Reading a nanobody's interface with a DUF7344 protein

The surface at stake is a helical patch on a DUF7344 domain-containing protein from Halogeometricum, where acidic, hydrophobic and aromatic side chains lie close together. The binder covering it is a nanobody. All structures and outcomes here come from computation, and no experiment confirms them.

Target sequence: MAKIRPRLDLDDVCSALRSERRRRTVRLLANRSGATTRAELARTLAEEDPEGATSEAVELSLYHVHLPKLVDLNAVRHDADAGTVAITETGRRIHQYLDEADRTGCE

Starting nanobody: EVQLVESGGGVVQPGGSLRLSCVASRISIGKVNVAWYRQTPGNQRDWLATISHRGLTVYADSVKGRFTVSRDNAKNTVYLQMNSLRPEDTALYYCRDENSGYWGQGTLVTVSS

Predicted starting complex, target first:
């Protein structure tokens, strides 16, 4: 029996989904067929940011806060030097949970 | 090559304050992003705060509201003001030039009652 499934701990998923920015990041990446840049991701997130954050500020928070947490879950691959981000199979499964449950109940 | 030297660490009681300094040479701190990290024995370095080359700041949740990063371009220095210190803040504190990836040598902060 080959194990292909990502390792999902429900507590870890709830922690990753606590942030609206991380939820939107997963949704945006899941709607893409390939990698995108951190800068483009930040620009898209900033366009609808309720606090009016600049894309530079959003990219800084992605780099230091949000992408590391999503990488720890194996939800995204982040090449910091190339500035590229792509969703993984685990990330697509997390996205399915977002669509079904609206994970706001995790906090 | 880039050189960063941290200072200002020491022993402080819980609730106390310290200000760390990170003095840079061979770069202008106004042209790079500079971050503070800390490390406890046996653990990876934890990111705490960054000041961007444009002066934007971002903080880890664990220190937001207690720590403030700032800079003085004339002195080529980045500061970390640490208030309301707790025993769990005991660590070796590093600054890093995020553009080059170079680290300072670290300064020890001990918070002990």
């Amino acid at each position: 029996m080959a194990k292909i499934r990502p390792r999902l701990d429900l507590d870890d998923v709830c922690s990753a989904l606590r942030s609206e920015r991380r939820r939107r990041t997963v949704r945006l990446l899941a709607n893409r067929s390939g990698a995108t840049t951190r800068a483009e991701l930040a620009r898209t997130l900033a366009e609808e940011d309720p606090e009016g954050a600049t894309s530079e500020a959003v990219e800084l928070s992605l780099y230091h806060v949000h992408l590391p947490k999503l990488v720890d879950l194996n939800a995204v691959r982040h090449d910091a030097d190339a500035g590229t981000v792509a969703i993984t199979e685990t990330g697509r499964r997390i996205h399915q949970y977002l669509d079904e449950a609206d994970r706001t109940g995790c906090e | 090559e880039v050189q960063l030297v941290e200072s200002g660490g020491g022993v402080v009681q819980p609730g106390g304050s310290l200000r760390l300094s990170c003095v840079a040479s061979r770069i202008s701190i106004g042209k790079v992003n500079v971050a503070w990290y800390r490390q406890t024995p046996g653990n990876q370095r934890d990111w705490l705060a960054t000041i961007s080359h444009r002066g934007l700041t971002v903080y880890a949740d664990s220190v937001k509201g207690r720590f403030t990063v700032s800079r003085d371009n004339a002195k080529n220095t980045v500061y970390l003001q640490m208030n309301s210190l707790r025993p769990e803040d005991t660590a070796l504190y590093y600054c890093r030039d995020e553009n080059s990836g170079y680290w300072g040598q670290g300064t020890l902060v001990t918070v002990s009652s």

Numbering runs sequentially along each chain, not by an antibody scheme. At the start, the binder's CDR2 loop lies against target E56, A57, L60 and S61. Target H64 meets binder W47 in the framework, T50 in CDR2 and E98 in CDR3. Every swap is in the binder, and each variant is compared with its parent, the best design so far.

Is L56R a gain or a loss for binding, in your view? The prediction is a loss. The CDR2 leucine rests on target E56 and A57. Arginine might seem a natural partner for glutamate, but the variant has no reliable pose, so this spot may prefer an uncharged side chain.

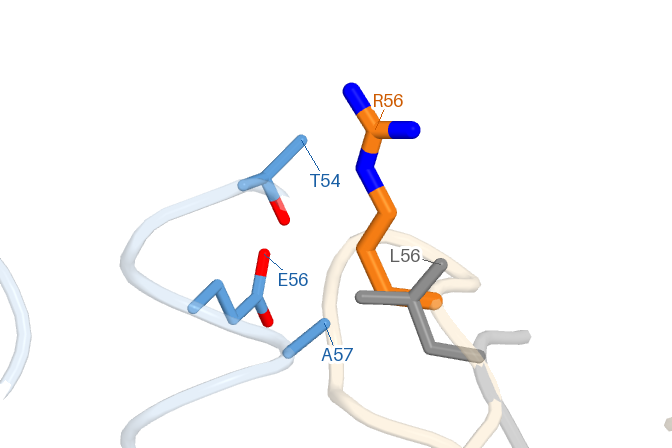
L56R near target T54, E56 and A57, with the old side chain gray, the new one orange and target residues blue, as in all close-ups. Here and below, any dashes link polar atoms that lie close in one sampled model; only those that persist from model to model count as bonds in the text.

V58L/R96N binds better than the parent: agree or disagree? Disagree; it is predicted to bind worse. In the parent, CDR2's V58 sits against target L60 and S61, while CDR3's R96 grazes target Y63. The variant's placement is uncertain, and either swap could be responsible.

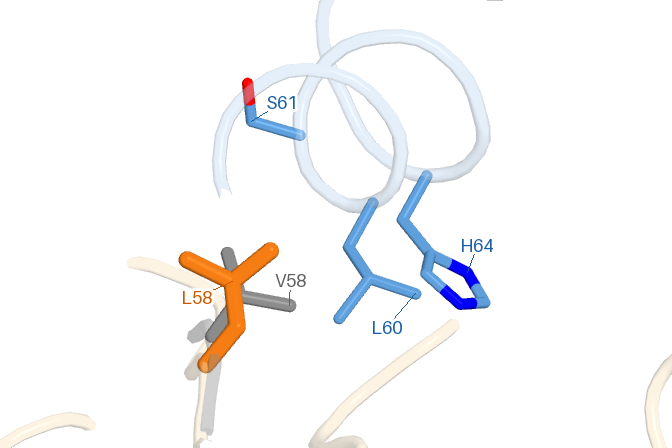
V58L beside target L60, S61 and H64.

Would L56F/R96I change how the binder holds the target? Yes, the expected hold is weaker. A ring replaces the leucine lying on target E56 and A57, and the charge near target Y63 disappears. With no dependable pose, contacts cannot explain the loss.

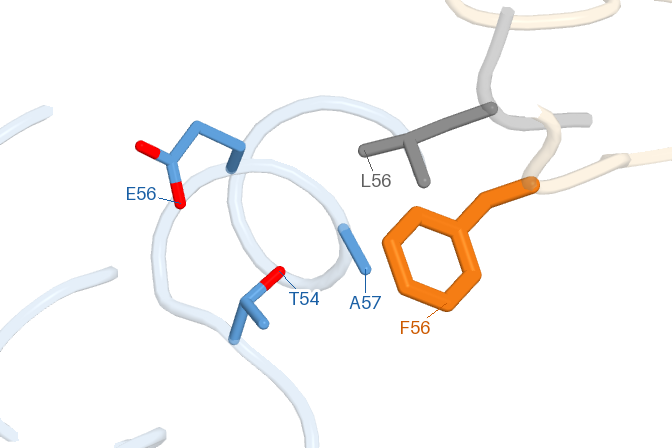
L56F beside target T54, E56 and A57.

Would you call E98D a gain or a loss? A predicted loss. The binder's glutamate leans on target H64. Aspartate keeps the charge but is one carbon shorter, so reach may matter, though the new geometry is unresolved.

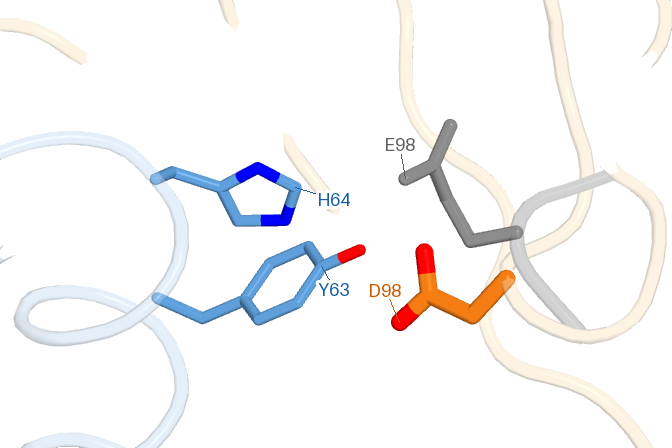
E98D near target Y63 and H64.

R54Y/E98K improves on the parent: do you agree? No, computed binding is worse. The swaps remove a salt bridge from CDR2's R54 to target E56 and reverse the charge beside target H64. No trustworthy pose emerges, and the two effects cannot be separated.

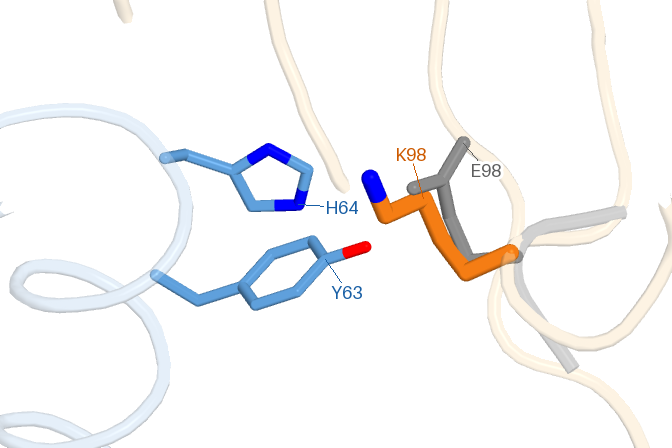
E98K near target Y63 and H64, with the variant laid onto the parent's pose.

Does H53Q make any difference to binding? Essentially none is predicted. This CDR2 histidine only brushes target E56, so exchanging it for another polar residue may cost little, although the variant's pose is uncertain. The parent stays.

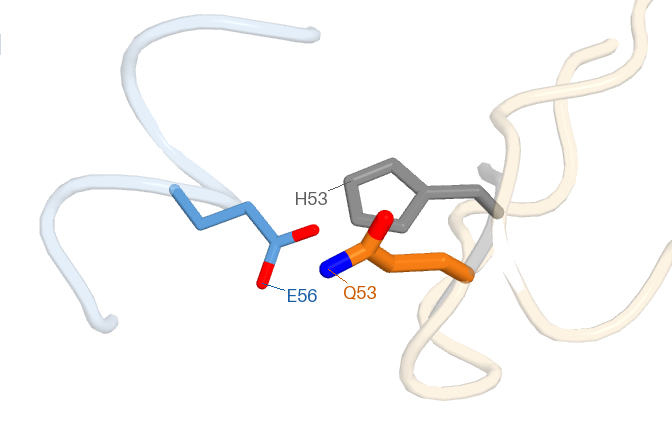
H53Q beside target E56.

Gain or loss for A35L/T50S/S52N? A loss, as modelled. Binder T50 both hydrogen-bonds to and presses against target H64, and serine lacks its methyl group. CDR1's A35 only skims that histidine, as CDR2's S52 does target E56 and L60. Lost packing or added crowding could be at work, but no firm pose settles it.

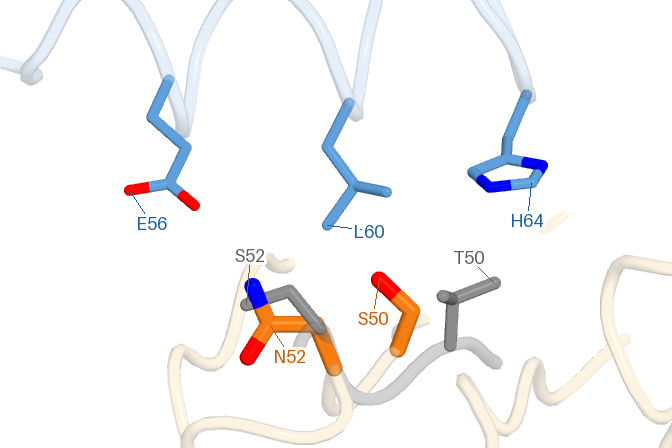
T50S and S52N among target E56, L60 and H64.

R54S is a better binder than the parent: agree or disagree? Agree, it is predicted to bind better. Arginine's salt bridge and packing with target E56 give way to a serine hydrogen bond, and binder H53 gains its own bond to that glutamate. A small side chain plausibly lets the loop gather around the carboxylate, which can outweigh one charge pair. This variant becomes the parent.

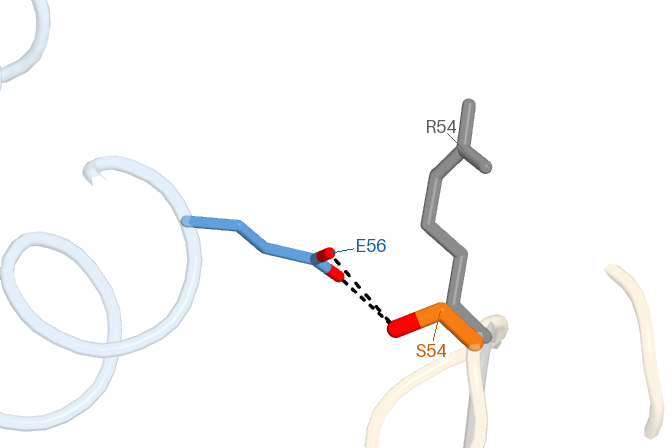
R54S beside target E56.

Would S52K alter binding? Yes, it is predicted to be far weaker. In the new parent, binder S52 also hydrogen-bonds to target E56. Lysine offers a complementary charge, yet no credible pose results, suggesting too little room for a long side chain.

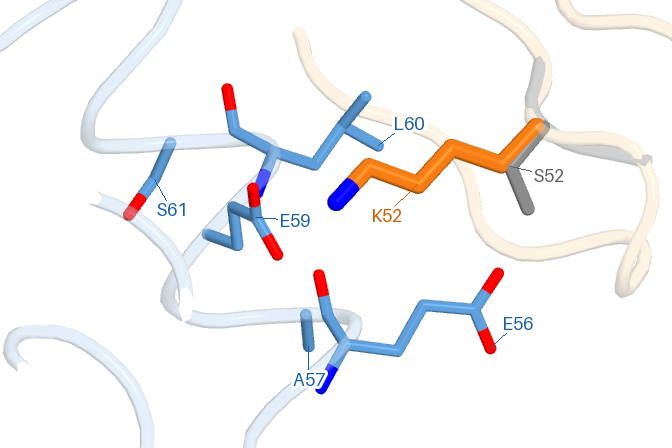
S52K near target E56, A57, E59, L60 and S61, with the variant laid onto the parent's pose.

How do you judge N33H/L56Y/V58L, gain or loss? A computed gain. In CDR1, H33 settles on target L60, which asparagine hardly reached. Binder Y56 covers target A57 and L60 instead of E56 and A57, and binder L58 extends valine's contact with target L60 to S61 and H64. Binder R96 gains a hydrogen bond to target Y63, while binder T50 stops packing against target H64.

Fuller burial of the target's leucine may explain the gain, but no swap earns the credit alone. V58L appeared earlier in a losing pair, so its company seems to matter. All three swaps carry forward.

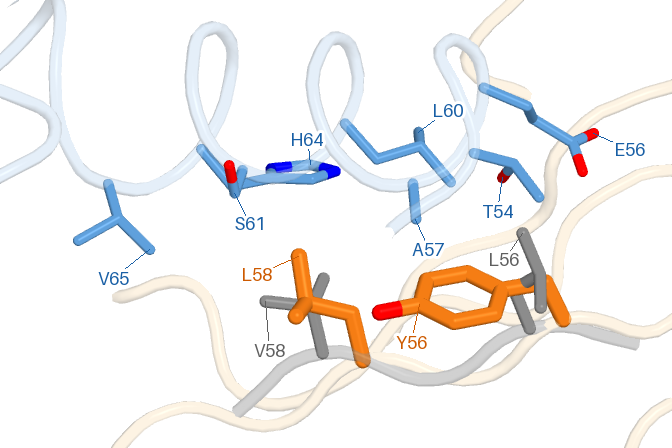
V58L and L56Y along target T54, E56, A57, L60, S61, H64 and V65.

A35I/Y56F/L58F outdoes the parent: true or false? False; predicted binding is far worse. Binder position 56 loses its hydroxyl, while bulkier residues arrive at 35 and 58, both near target H64. Crowding is plausible, but the pose is too doubtful to show it.

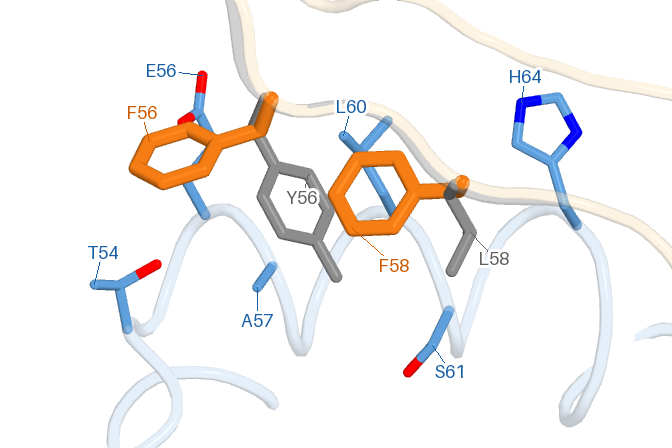
L58F and Y56F near target T54, E56, A57, L60, S61 and H64, with the variant laid onto the parent's pose.

Would V34M/Y56I/L58V bind any differently? Yes, more weakly in the prediction. CDR1 position 34 makes no lasting target contact either way. Binder I56 lies on target E56 and A57, leaving L60, while binder V58 touches target A57 and L60 but not S61 or H64. Binder H33 also leaves target L60, and binder H53 and R96 lose their hydrogen bonds. The smaller side chains seem to loosen the wider interface.

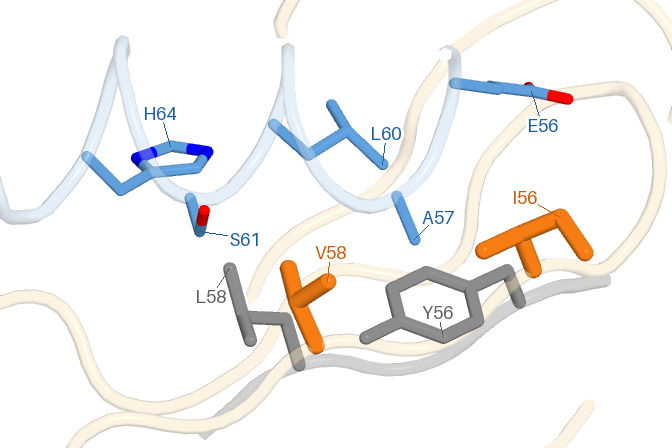
Y56I and L58V beside target E56, A57, L60, S61 and H64.

Is Y56F/R96K/E98D a gain or a loss, would you say? A large predicted loss, conservative as each swap looks. Binder F56 keeps target A57 but loses L60. In the parent, binder R96 and E98 both hydrogen-bond to target Y63; now K96 has no persistent contact and D98 only grazes target H64. Keeping the charges does not preserve these bonds, presumably because length and shape also count.

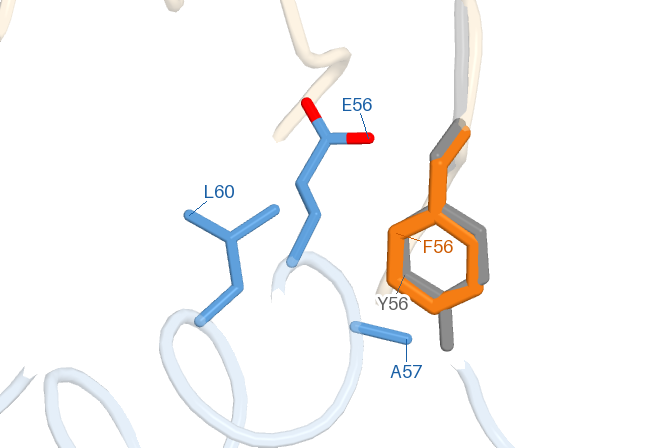
Y56F beside target E56, A57 and L60.

L58G binds better than the parent: do you agree? No, it is expected to bind far worse. Glycine removes the side chain spanning target L60, S61 and H64, and no convincing pose remains. This lone swap suggests that the leucine is a key support.

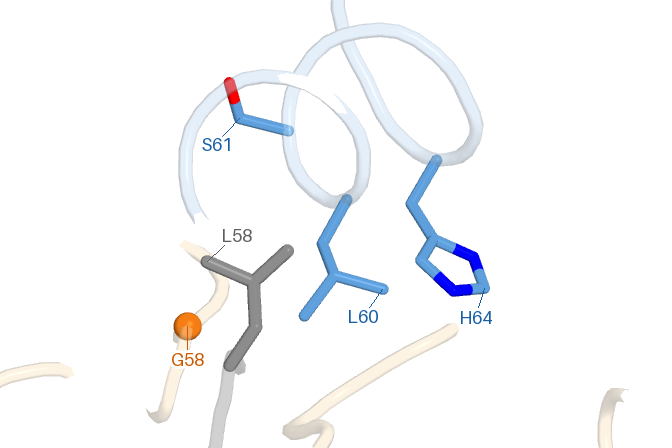
L58G beside target L60, S61 and H64.

Would S52G/H53S shift binding either way? Yes, it is predicted to be stronger. Binder G52 gives up serine's hydrogen bond to target E56, but binder S53 maintains the one histidine made, and binder S54 adds a backbone bond. Smaller residues may let the loop fit the carboxylate more closely. The pair passes together into the new parent.

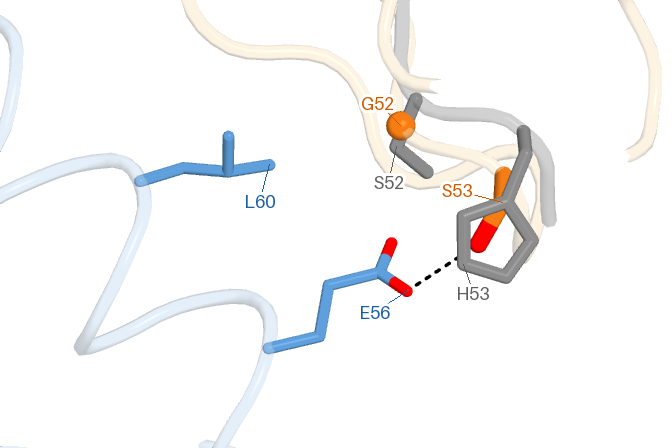
S52G and H53S near target E56 and L60.

What is your verdict on S54H/Y56W, gain or loss? A large loss in the model. The swaps enlarge both the serine that bonds twice to target E56 and the tyrosine covering target A57 and L60. Either ring might be too big, but no reliable pose shows which.

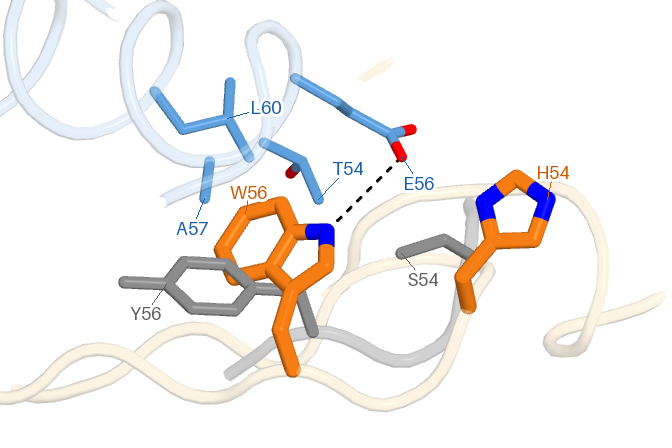
Y56W and S54H near target T54, E56, A57 and L60.

H33Y/S54I/R96G is a better binder than the parent: agree or disagree? Disagree; computed binding is far worse. Binder H33, now lying on target E56 and L60, grows larger, and the side chains bonding to target E56 and Y63 are replaced by ones that cannot. The pose is unresolved, and the blame cannot be divided.

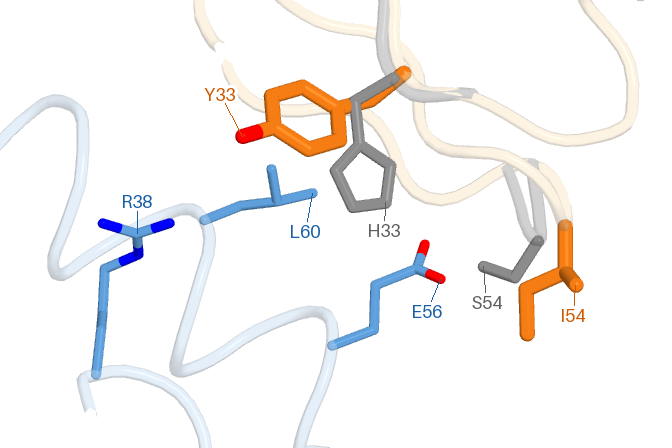
H33Y and S54I near target R38, E56 and L60, with the variant laid onto the parent's pose.

The best design overall carries N33H/S52G/H53S/R54S/L56Y/V58L. It is predicted to bind far better than the start, with moderate confidence in its modelled interface.

Final nanobody: EVQLVESGGGVVQPGGSLRLSCVASRISIGKVHVAWYRQTPGNQRDWLATIGSSGYTLYADSVKGRFTVSRDNAKNTVYLQMNSLRPEDTALYYCRDENSGYWGQGTLVTVSS

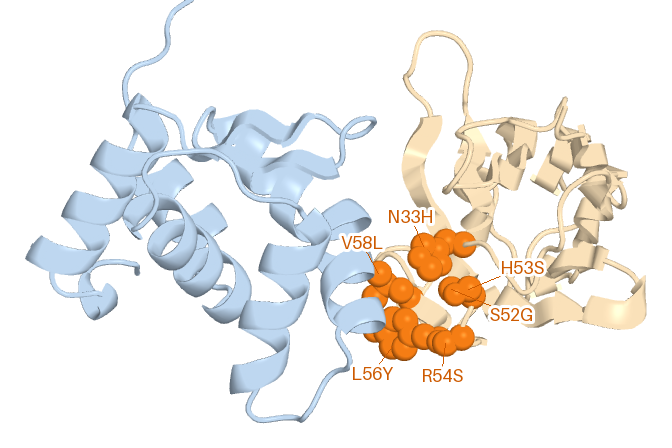
The final complex, with the target pale blue, the binder pale orange and side chains that differ from the start as orange spheres.

Around target E56, the predictions favor a compact, neutral CDR2 loop: glycine at binder 52, with serines at 53 and 54 donating hydrogen bonds. Around target A57, L60 and S61, they favor snug packing from binder H33, Y56 and L58. Target H64 takes packing and hydrogen bonds from binder W47 and T50, though W47 is never varied. Near target Y63, they favor keeping binder R96 as a hydrogen-bond donor and E98 at full length, with the caveat that R96 is never changed alone.

The predictions discourage adding long cations at binder 52 or 56 just because a target glutamate is near, and stripping the side chain from 58. On the less direct evidence of combined swaps, they also discourage bulk at 35 or 54, phenylalanine or tryptophan at 56, and a ring at 58.